The target was the ribonuclease P protein component from Prochlorococcus marinus.

Target sequence: MVLPKHMRLKGHRCFDFIYKEGSRFYSSSMVLRVTDANKKPQVKGKQSKTRHSIKCAISISNKVSKKSVTRNKLRRLFHHHLSLRLSNMACDNEIWAFISLKPSCMKNPDSTLLKECDKLLTKAGITK

Starting minibinder: NERRELRMLIEEETDMMDEMIDYFRDYIRDEEEDARRARRGGGGEEEAERRRRRIIRELRMFRKIILRYRRRFLRKLRRLRQ

Predicted structure:
């Protein structure tokens, strides 16, 4: 399963900015990086008037598993979960969320990983 | 100590590189899937060329980012080895 088009973080610039500017939230199985893509001051009347969505991506390195089948299964699991949780959310600013799985995630069942993900999203202020 | 710091720097560099590679691989897969859908809908030649040029542009930009972080890594190593 792939993320809906409007949720996809696209391109090199997003990666570079999130790594440089993002707030980091940690759990035993993953790291969540979050940034507000539009956090710069703006002139009155020139601010975006559209509702912003949350855009996200997940990274599952070879250190997690050397088997591409395993990494793709995890990617599909998280894409499905993130789509269910976030696809219809609207925010005052465009929020970019990047999840990196740690090798330790392989010690946990899928449900535990998704609960960890949800706790990080709450800590970051994305959900609730 | 210097040995622990060196291990941490190497781990940081490899983690970031692995994350970038995985992100780029996923991006390419999405573009290829979108290209297949576009061919079924017609208009394929011009749109396929636009997608190809976008992929090439993104590859060049990812290369630049990789080189920048590699230079940062080498500077950190030099400071530790003085």
């Amino acid at each position: 399963m792939v993320l809906p088009k409007h949720m996809r973080l696209k391109g090199h610039r997003c990666f570079d900015f999130i790594y440089k500017e993002g707030s980091r939230f940690y759990s035993s199985s993953m790291v969540l990086r979050v940034t507000d893509a539009n956090k710069k001051p703006q002139v009155k009347g020139k601010q975006s008037k559209t509702r912003h969505s949350i855009k996200c991506a997940i990274s599952i390195s070879n250190k997690v598993s050397k088997k591409s089948v395993t990494r793709n299964k995890l990617r599909r699991l998280f894409h499905h979960h993130l789509s269910l949780r976030l696809s219809n959310m609207a925010c005052d600013n465009e929020i970019w969320a990047f999840i990196s799985l740690k090798p330790s995630c392989m010690k946990n069942p899928d449900s535990t990983l998704l609960k960890e993900c949800d706790k990080l999203l709450t800590k970051a202020g994305i959900t609730k | 100590n210097e040995r622990r710091e060196l291990r941490m720097l190497i781990e940081e560099e490899t983690d970031m590189m692995d994350e970038m590679i995985d992100y780029f691989r996923d991006y390419i897969r999405d573009e290829e899937e979108d290209a297949r859908r576009a061919r079924r809908g017609g208009g394929g030649e011009e749109e396929a060329e636009r997608r190809r040029r976008r992929i090439i542009r993104e590859l060049r930009m990812f290369r630049k980012i990789i080189l920048r972080y590699r230079r940062r890594f080498l500077r950190k190593l030099r400071r530790l080895r003085q």

All structures and binding changes here were computed, not measured.

## Variant 1: D30H+I65E+Y69F

Binder Asp30 (helix 1) grazed target Val2 and Arg8. On helix 2, Ile65 packed against target His12 and Asp16, and Tyr69 hydrogen-bonded to that aspartate. Note: this trio was expected to weaken the complex greatly. No reliable pose emerged, though Glu65 may have repelled target Asp16.

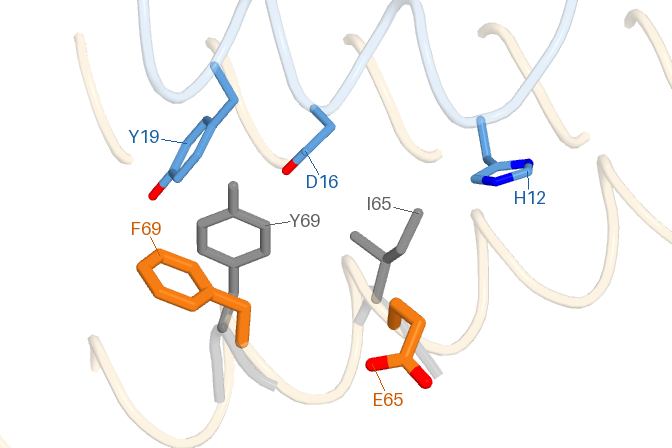
Y69F and I65E near target His12, Asp16 and Tyr19, with old side chains gray, new ones orange and target residues blue. These views use one predicted model apiece and draw its polar contacts as dashes; the text goes by what most predictions agree on, which may be fewer bonds.

## Variant 2: R68K

Binder Arg68 (helix 2) formed a salt bridge with target Asp16. Adding R68K made little difference to predicted binding. Lysine kept the positive charge and the bridge, although it sat near target Lys20.

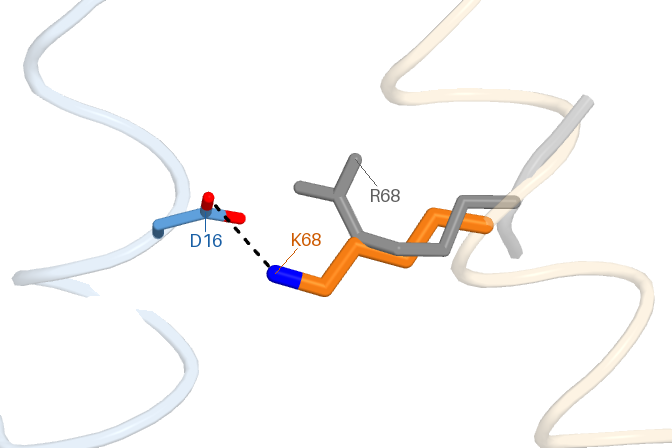
R68K with target Asp16.

## Variant 3: M20I+Y27F+E58N+Y69F

On binder helix 1, Met20 packed against target Phe15, and Tyr27 brushed target Lys10 and Gly11. On helix 2, Glu58 hydrogen-bonded to target His12, and Tyr69 to target Asp16. Bottom line: far poorer predicted binding. The pose was uncertain, though losing those hydrogen-bonding groups may have contributed.

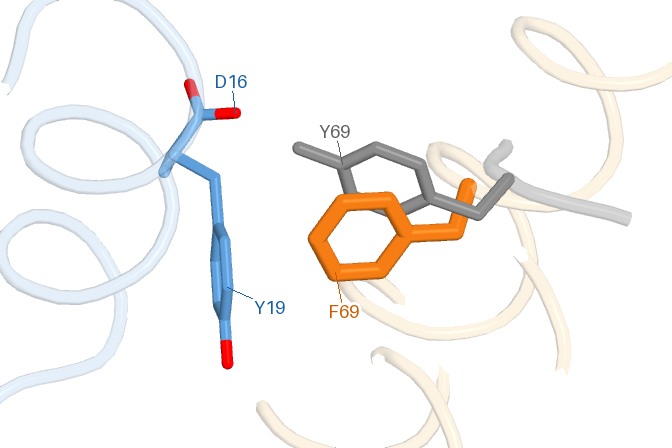
Y69F with target Asp16 and Tyr19.

## Variant 4: E19L+E31L+E58Q+F62Y

On binder helix 1, Glu19 paired with target Arg33 and hydrogen-bonded to target Ser100, while Glu31 grazed target Lys10. Glu58 and Phe62 (helix 2) met target His12. These substitutions were expected to weaken the complex sharply. No dependable pose emerged, but removing three acids plausibly hurt against this basic surface.

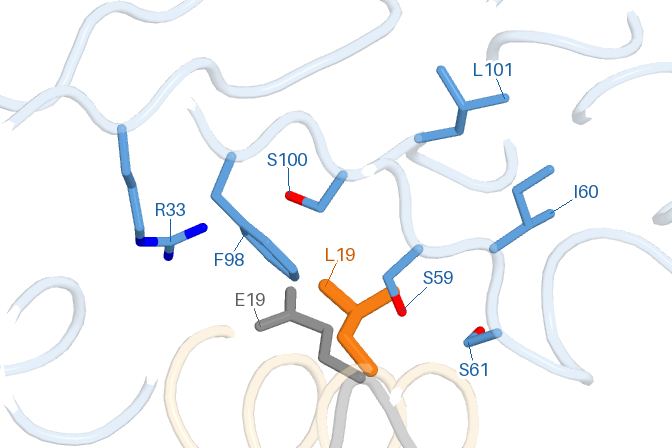
E19L among target Arg33, Ser59, Ile60, Ser61, Phe98 and Ser100.

## Variant 5: E19T+Y23V+F62K

Binder Glu19 paired with target Arg33, and Phe62 rested on target His12. Binder Tyr23 (helix 1) packed among target Leu9, Gly11, Phe15, Ala57 and Phe98 and hydrogen-bonded to nearby backbone. Adding these changes made predicted binding much weaker. The placement was unreliable, but valine was probably too small for tyrosine's pocket.

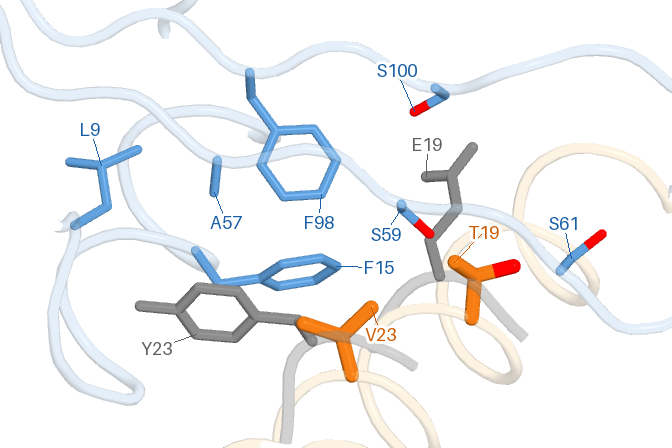
E19T and Y23V laid onto the parent's pose, near target Leu9, Phe15, Ala57, Ser59 and Phe98.

## Variant 6: D22M+D34E+R68K

On binder helix 1, Asp22 paired with target Arg75 and hydrogen-bonded to target Ile60's backbone, while Asp34 paired with target Arg8. Binder Arg68 bridged to target Asp16. Bottom line: predicted binding was essentially unaffected. Glu34 and Lys68 kept their bridges. Met22 packed on target Ile60 and Arg71, and binder Asp30 picked up target Arg75, perhaps compensating.

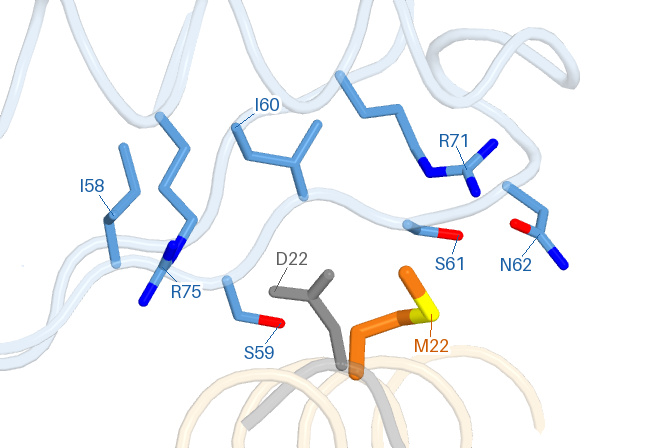
D22M near target Ser59, Ile60, Arg71 and Arg75.

## Variant 7: E11Q+F62S+Y69F+R79E

Binder Glu11 (helix 1) skimmed target Lys63, Phe62 packed on target His12, and Tyr69 hydrogen-bonded to target Asp16. Binder Arg79 (helix 2) had no stable partner. Note: this set was expected to weaken the complex. The pose was doubtful, but losing Phe62's ring was one possible cause.

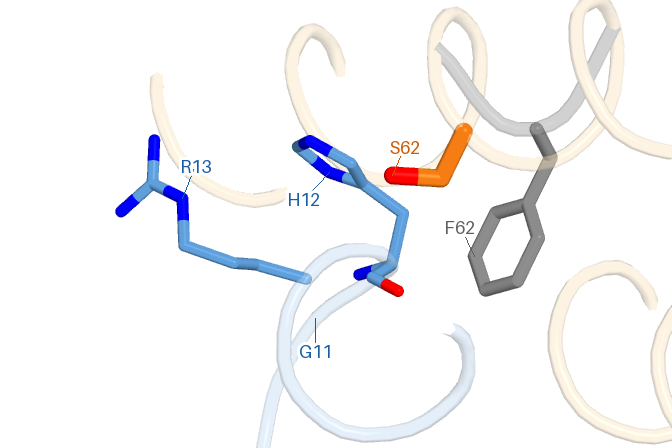
F62S laid onto the parent's pose, with target Gly11, His12 and Arg13.

## Variant 8: D18E+E58K+F62N

Binder Asp18 (helix 1) lay against target Ser61, while Glu58 and Phe62 engaged target His12. Adding these substitutions made predicted binding weaker. The model could not place the binder reliably. Reversing a charge and removing a ring beside that histidine may both have mattered.

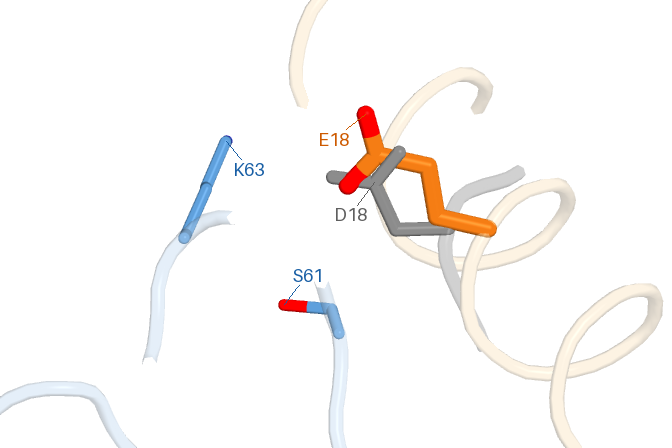
D18E with target Ser61 and Lys63.

## Variant 9: E58D

Binder Glu58 hydrogen-bonded to the side chain and backbone of target His12. Bottom line on E58D: poorer predicted binding. Asp58 made no lasting contact. With the charge unchanged, the likely problem was reach, since aspartate is one methylene shorter.

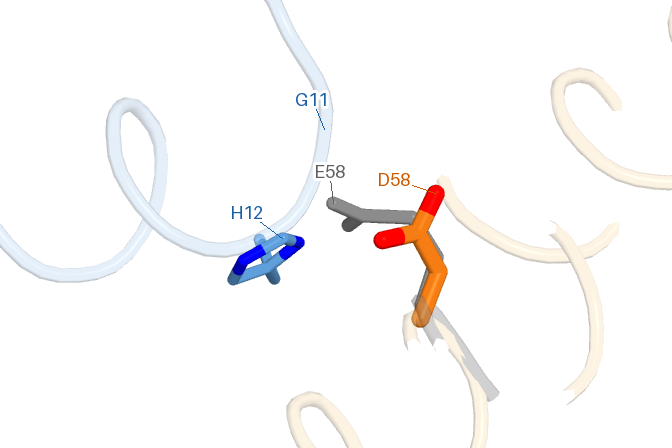
E58D with target Gly11 and His12.

## Variant 10: D26E

Binder Asp26 (helix 1) packed and formed a salt bridge with target Arg75. D26E was expected to strengthen the complex, and this variant became the parent. Glu26 made the same contacts, so they did not explain the gain, although extra length may have eased the pairing.

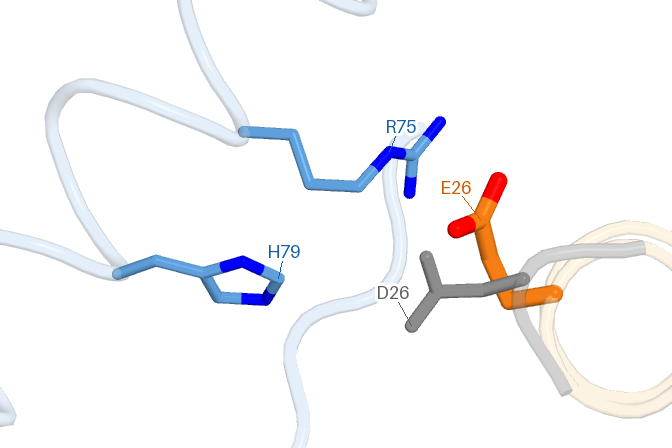
D26E with target Arg75 and His79.

## Variant 11: T14D+E19D+Y23W+R54Y

On binder helix 1, Thr14 hydrogen-bonded to target Lys63, Glu19 engaged target Tyr19, Arg33, Ser59 and Ser100, and Tyr23 occupied the pocket by target Phe15. Binder Arg54 (helix 2) had no regular partner. Adding these substitutions made predicted binding tighter, and all were carried forward.

Asp19 kept its polar partners and added packing against target Phe15 and Phe98. Trp23 packed on target Leu9, Phe15 and Phe98 but lost tyrosine's backbone hydrogen bonds. Asp14 only brushed target Lys63, as Tyr54 did target Gly11. A shorter acid and larger ring may have fitted better together, but neither was tested alone.

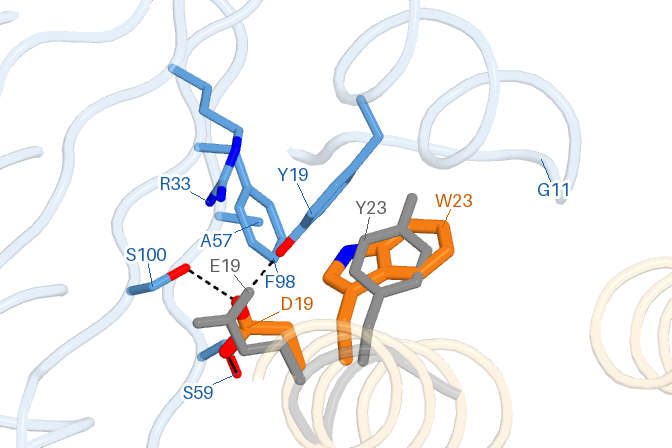
E19D and Y23W among target Gly11, Tyr19, Arg33, Ser59, Phe98 and Ser100.

## Variant 12: Y27M+D34E+I65L

Binder Tyr27 now packed on target Lys10 and Gly11, hydrogen-bonding to the latter's backbone. Binder Asp34 paired with target Arg8, and Ile65 touched target His12. Bottom line: improved predicted binding, and a new parent.

Met27 stayed on target Lys10, Glu34 bridged to target Lys5 and Arg8, and Leu65 lay against target Asp16. Binder Trp23 took over the hydrogen bond to target Gly11 and added packing on target Lys10 and Cys14. Perhaps the slimmer methionine let it settle, though the credit could not be divided.

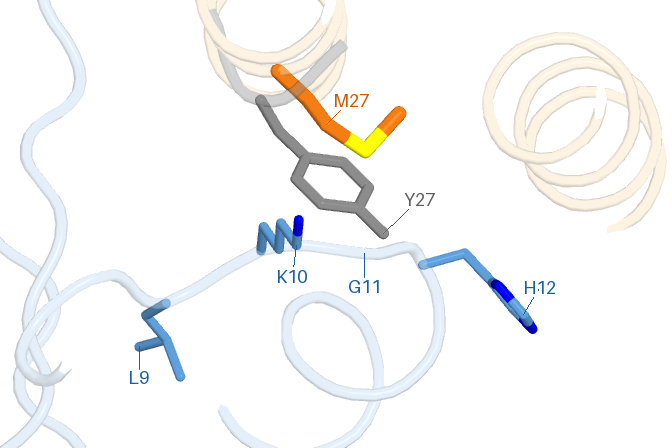
Y27M with target Leu9, Lys10, Gly11 and His12.

## Variant 13: N1S+D18A+R29P

Binder Asn1, at the chain's tip, had no steady partner. Asp18 now paired with target Lys63, and Arg29 (helix 1) hydrogen-bonded to target Asn72. Note: this trio was expected to weaken the complex. Ala18 only packed on the lysine, Pro29 lost contact, and binder Asp19 lost its bridge to target Arg33. Proline may also have distorted the helix.

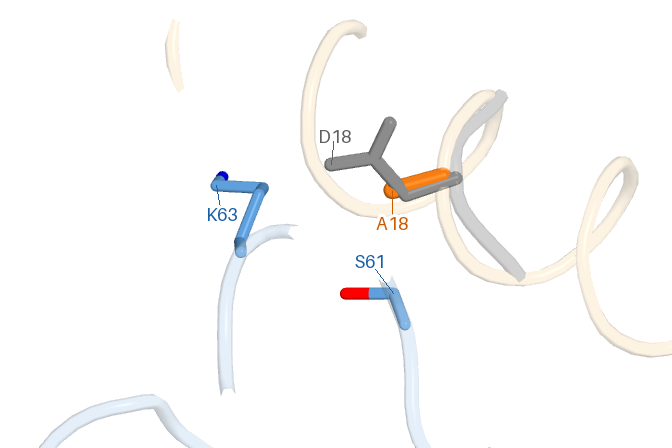
D18A with target Ser61 and Lys63.

## Variant 14: D18Y+Y54T+L65K

Binder Asp18 paired with target Lys63, while Tyr54 and Leu65 packed on target Lys10 and Asp16, respectively. Adding these changes made predicted binding weaker. Tyr18 packed along target Ser61 to Lys63, and Thr54 lost contact. Lys65 bridged to target Asp16, but binder Arg68 lost that partner and binder Asp19 lost target Arg33. The losses apparently outweighed the gains.

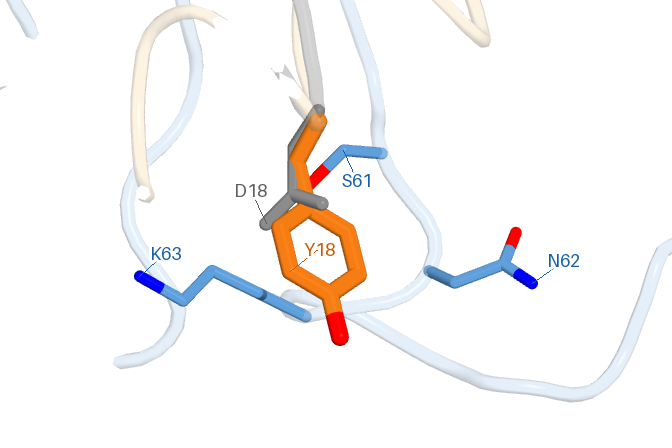
D18Y with target Ser61, Asn62 and Lys63.

## Variant 15: M16L+D19E+F62S

Binder Met16 (helix 1) and Asp19 packed on target Phe15 and Tyr19, while Phe62 covered target Gly11, His12 and Phe15. Bottom line: poorer predicted binding. Leu16 kept methionine's contacts. Glu19 still paired with target Arg33 but lost its aromatic packing, and Ser62 disengaged, so reduced packing was the likely cost.

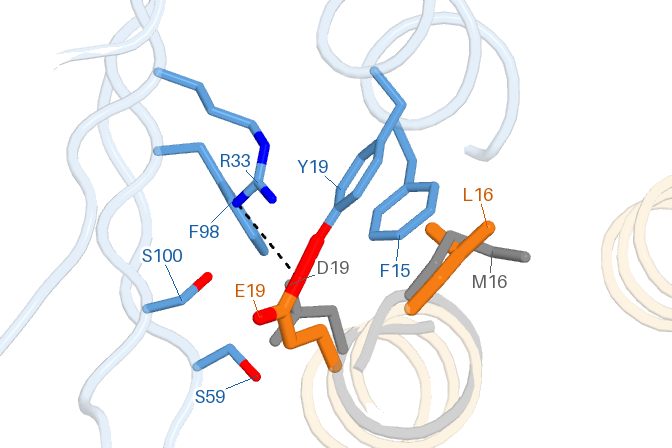
D19E and M16L near target Phe15, Tyr19, Arg33 and Phe98.

## Variant 16: D18E+D19A+E26S+R72Y

Binder Asp18, Asp19 and Glu26 paired with target Lys63, Arg33 and Arg75, respectively. Binder Arg72 (helix 2) sat near target Lys20. This set was expected to weaken the complex. The binder shifted, all those bridges disappeared, and Tyr72 found no partner, suggesting that the acids had helped hold helix 1 in place.

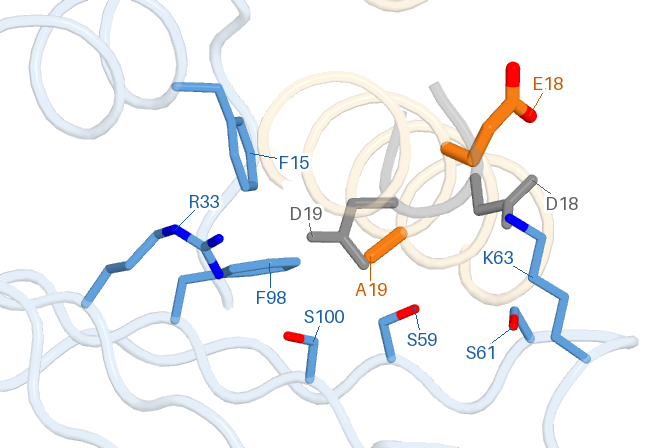
D19A and D18E near target Arg33, Ser59, Ser61 and Lys63.

## Variant 17: D18T+D19N+R68Q+R72K

Binder Asp18, Asp19 and Arg68 bridged to target Lys63, Arg33 and Asp16, respectively, and Arg72 neighbored target Lys20. Adding these substitutions made predicted binding far weaker. Asn19 still hydrogen-bonded to target Ser59, but the other new residues made no stable contact. Losing charge pairs on both helices probably drove the drop.

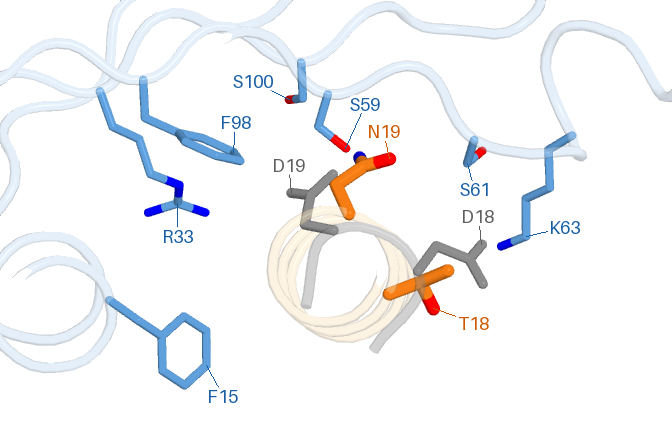
D19N and D18T near target Arg33, Ser59, Ser61 and Lys63.

## Variant 18: E13Y+Y69F+R72E

Binder Glu13 (helix 1) had no steady partner, Tyr69 hydrogen-bonded to target Asp16, and Arg72 lay near the like-charged target Lys20. Bottom line: predicted binding was about the same. Tyr13 and Glu72 stayed unengaged, while Phe69 packed on target Phe15. That packing, or relief of the repulsion, may have offset the lost hydrogen bond.

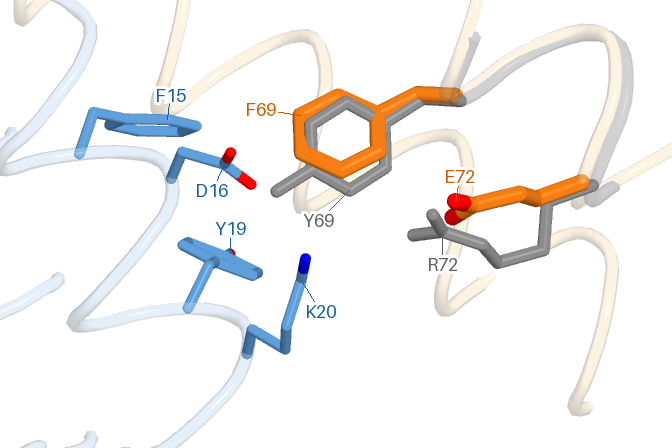
Y69F and R72E with target Phe15, Asp16, Tyr19 and Lys20.

## The overall design

Variant 12 was the best, with a confidently modelled interface and far better predicted binding than the start. It carried T14D+E19D+Y23W+D26E+Y27M+D34E+R54Y+I65L.

Final sequence: NERRELRMLIEEEDDMMDDMIDWFREMIRDEEEEARRARRGGGGEEEAERRRRYIIRELRMFRKLILRYRRRFLRKLRRLRQ

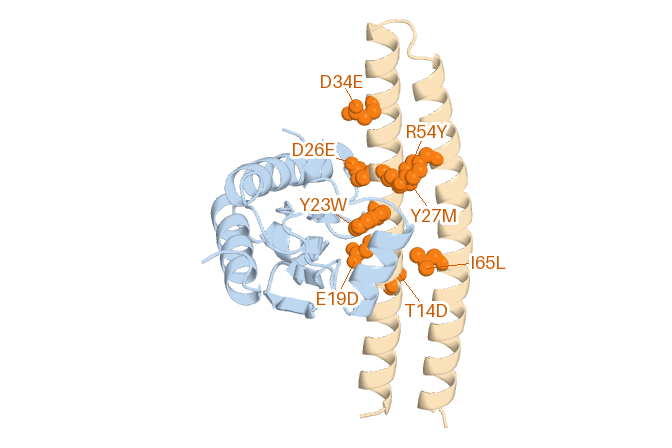
The final complex, with the target pale blue, the binder pale orange and side chains differing from the start as orange spheres.

The predictions favored acids along binder helix 1: Asp18 facing target Lys63, Asp19 facing target Arg33, Glu26 facing target Arg75, and Glu34 facing target Lys5 and Arg8. They also favored a large aromatic at binder position 23, against target Leu9, Phe15 and Phe98, with binder Met16 and Met20 packing nearby.

On helix 2, they favored Glu58 and Phe62 around target His12, a nonpolar residue at 65, and arginine or lysine at 68 for target Asp16. Only the preferences for glutamate over aspartate at 26 and 58, and the tolerance of Lys68, came from single substitutions. The rest were inferred from combinations.

The predictions argued against shortening binder Glu58, neutralizing position 19, shrinking the rings at 23 or 62, and putting proline within helix 1.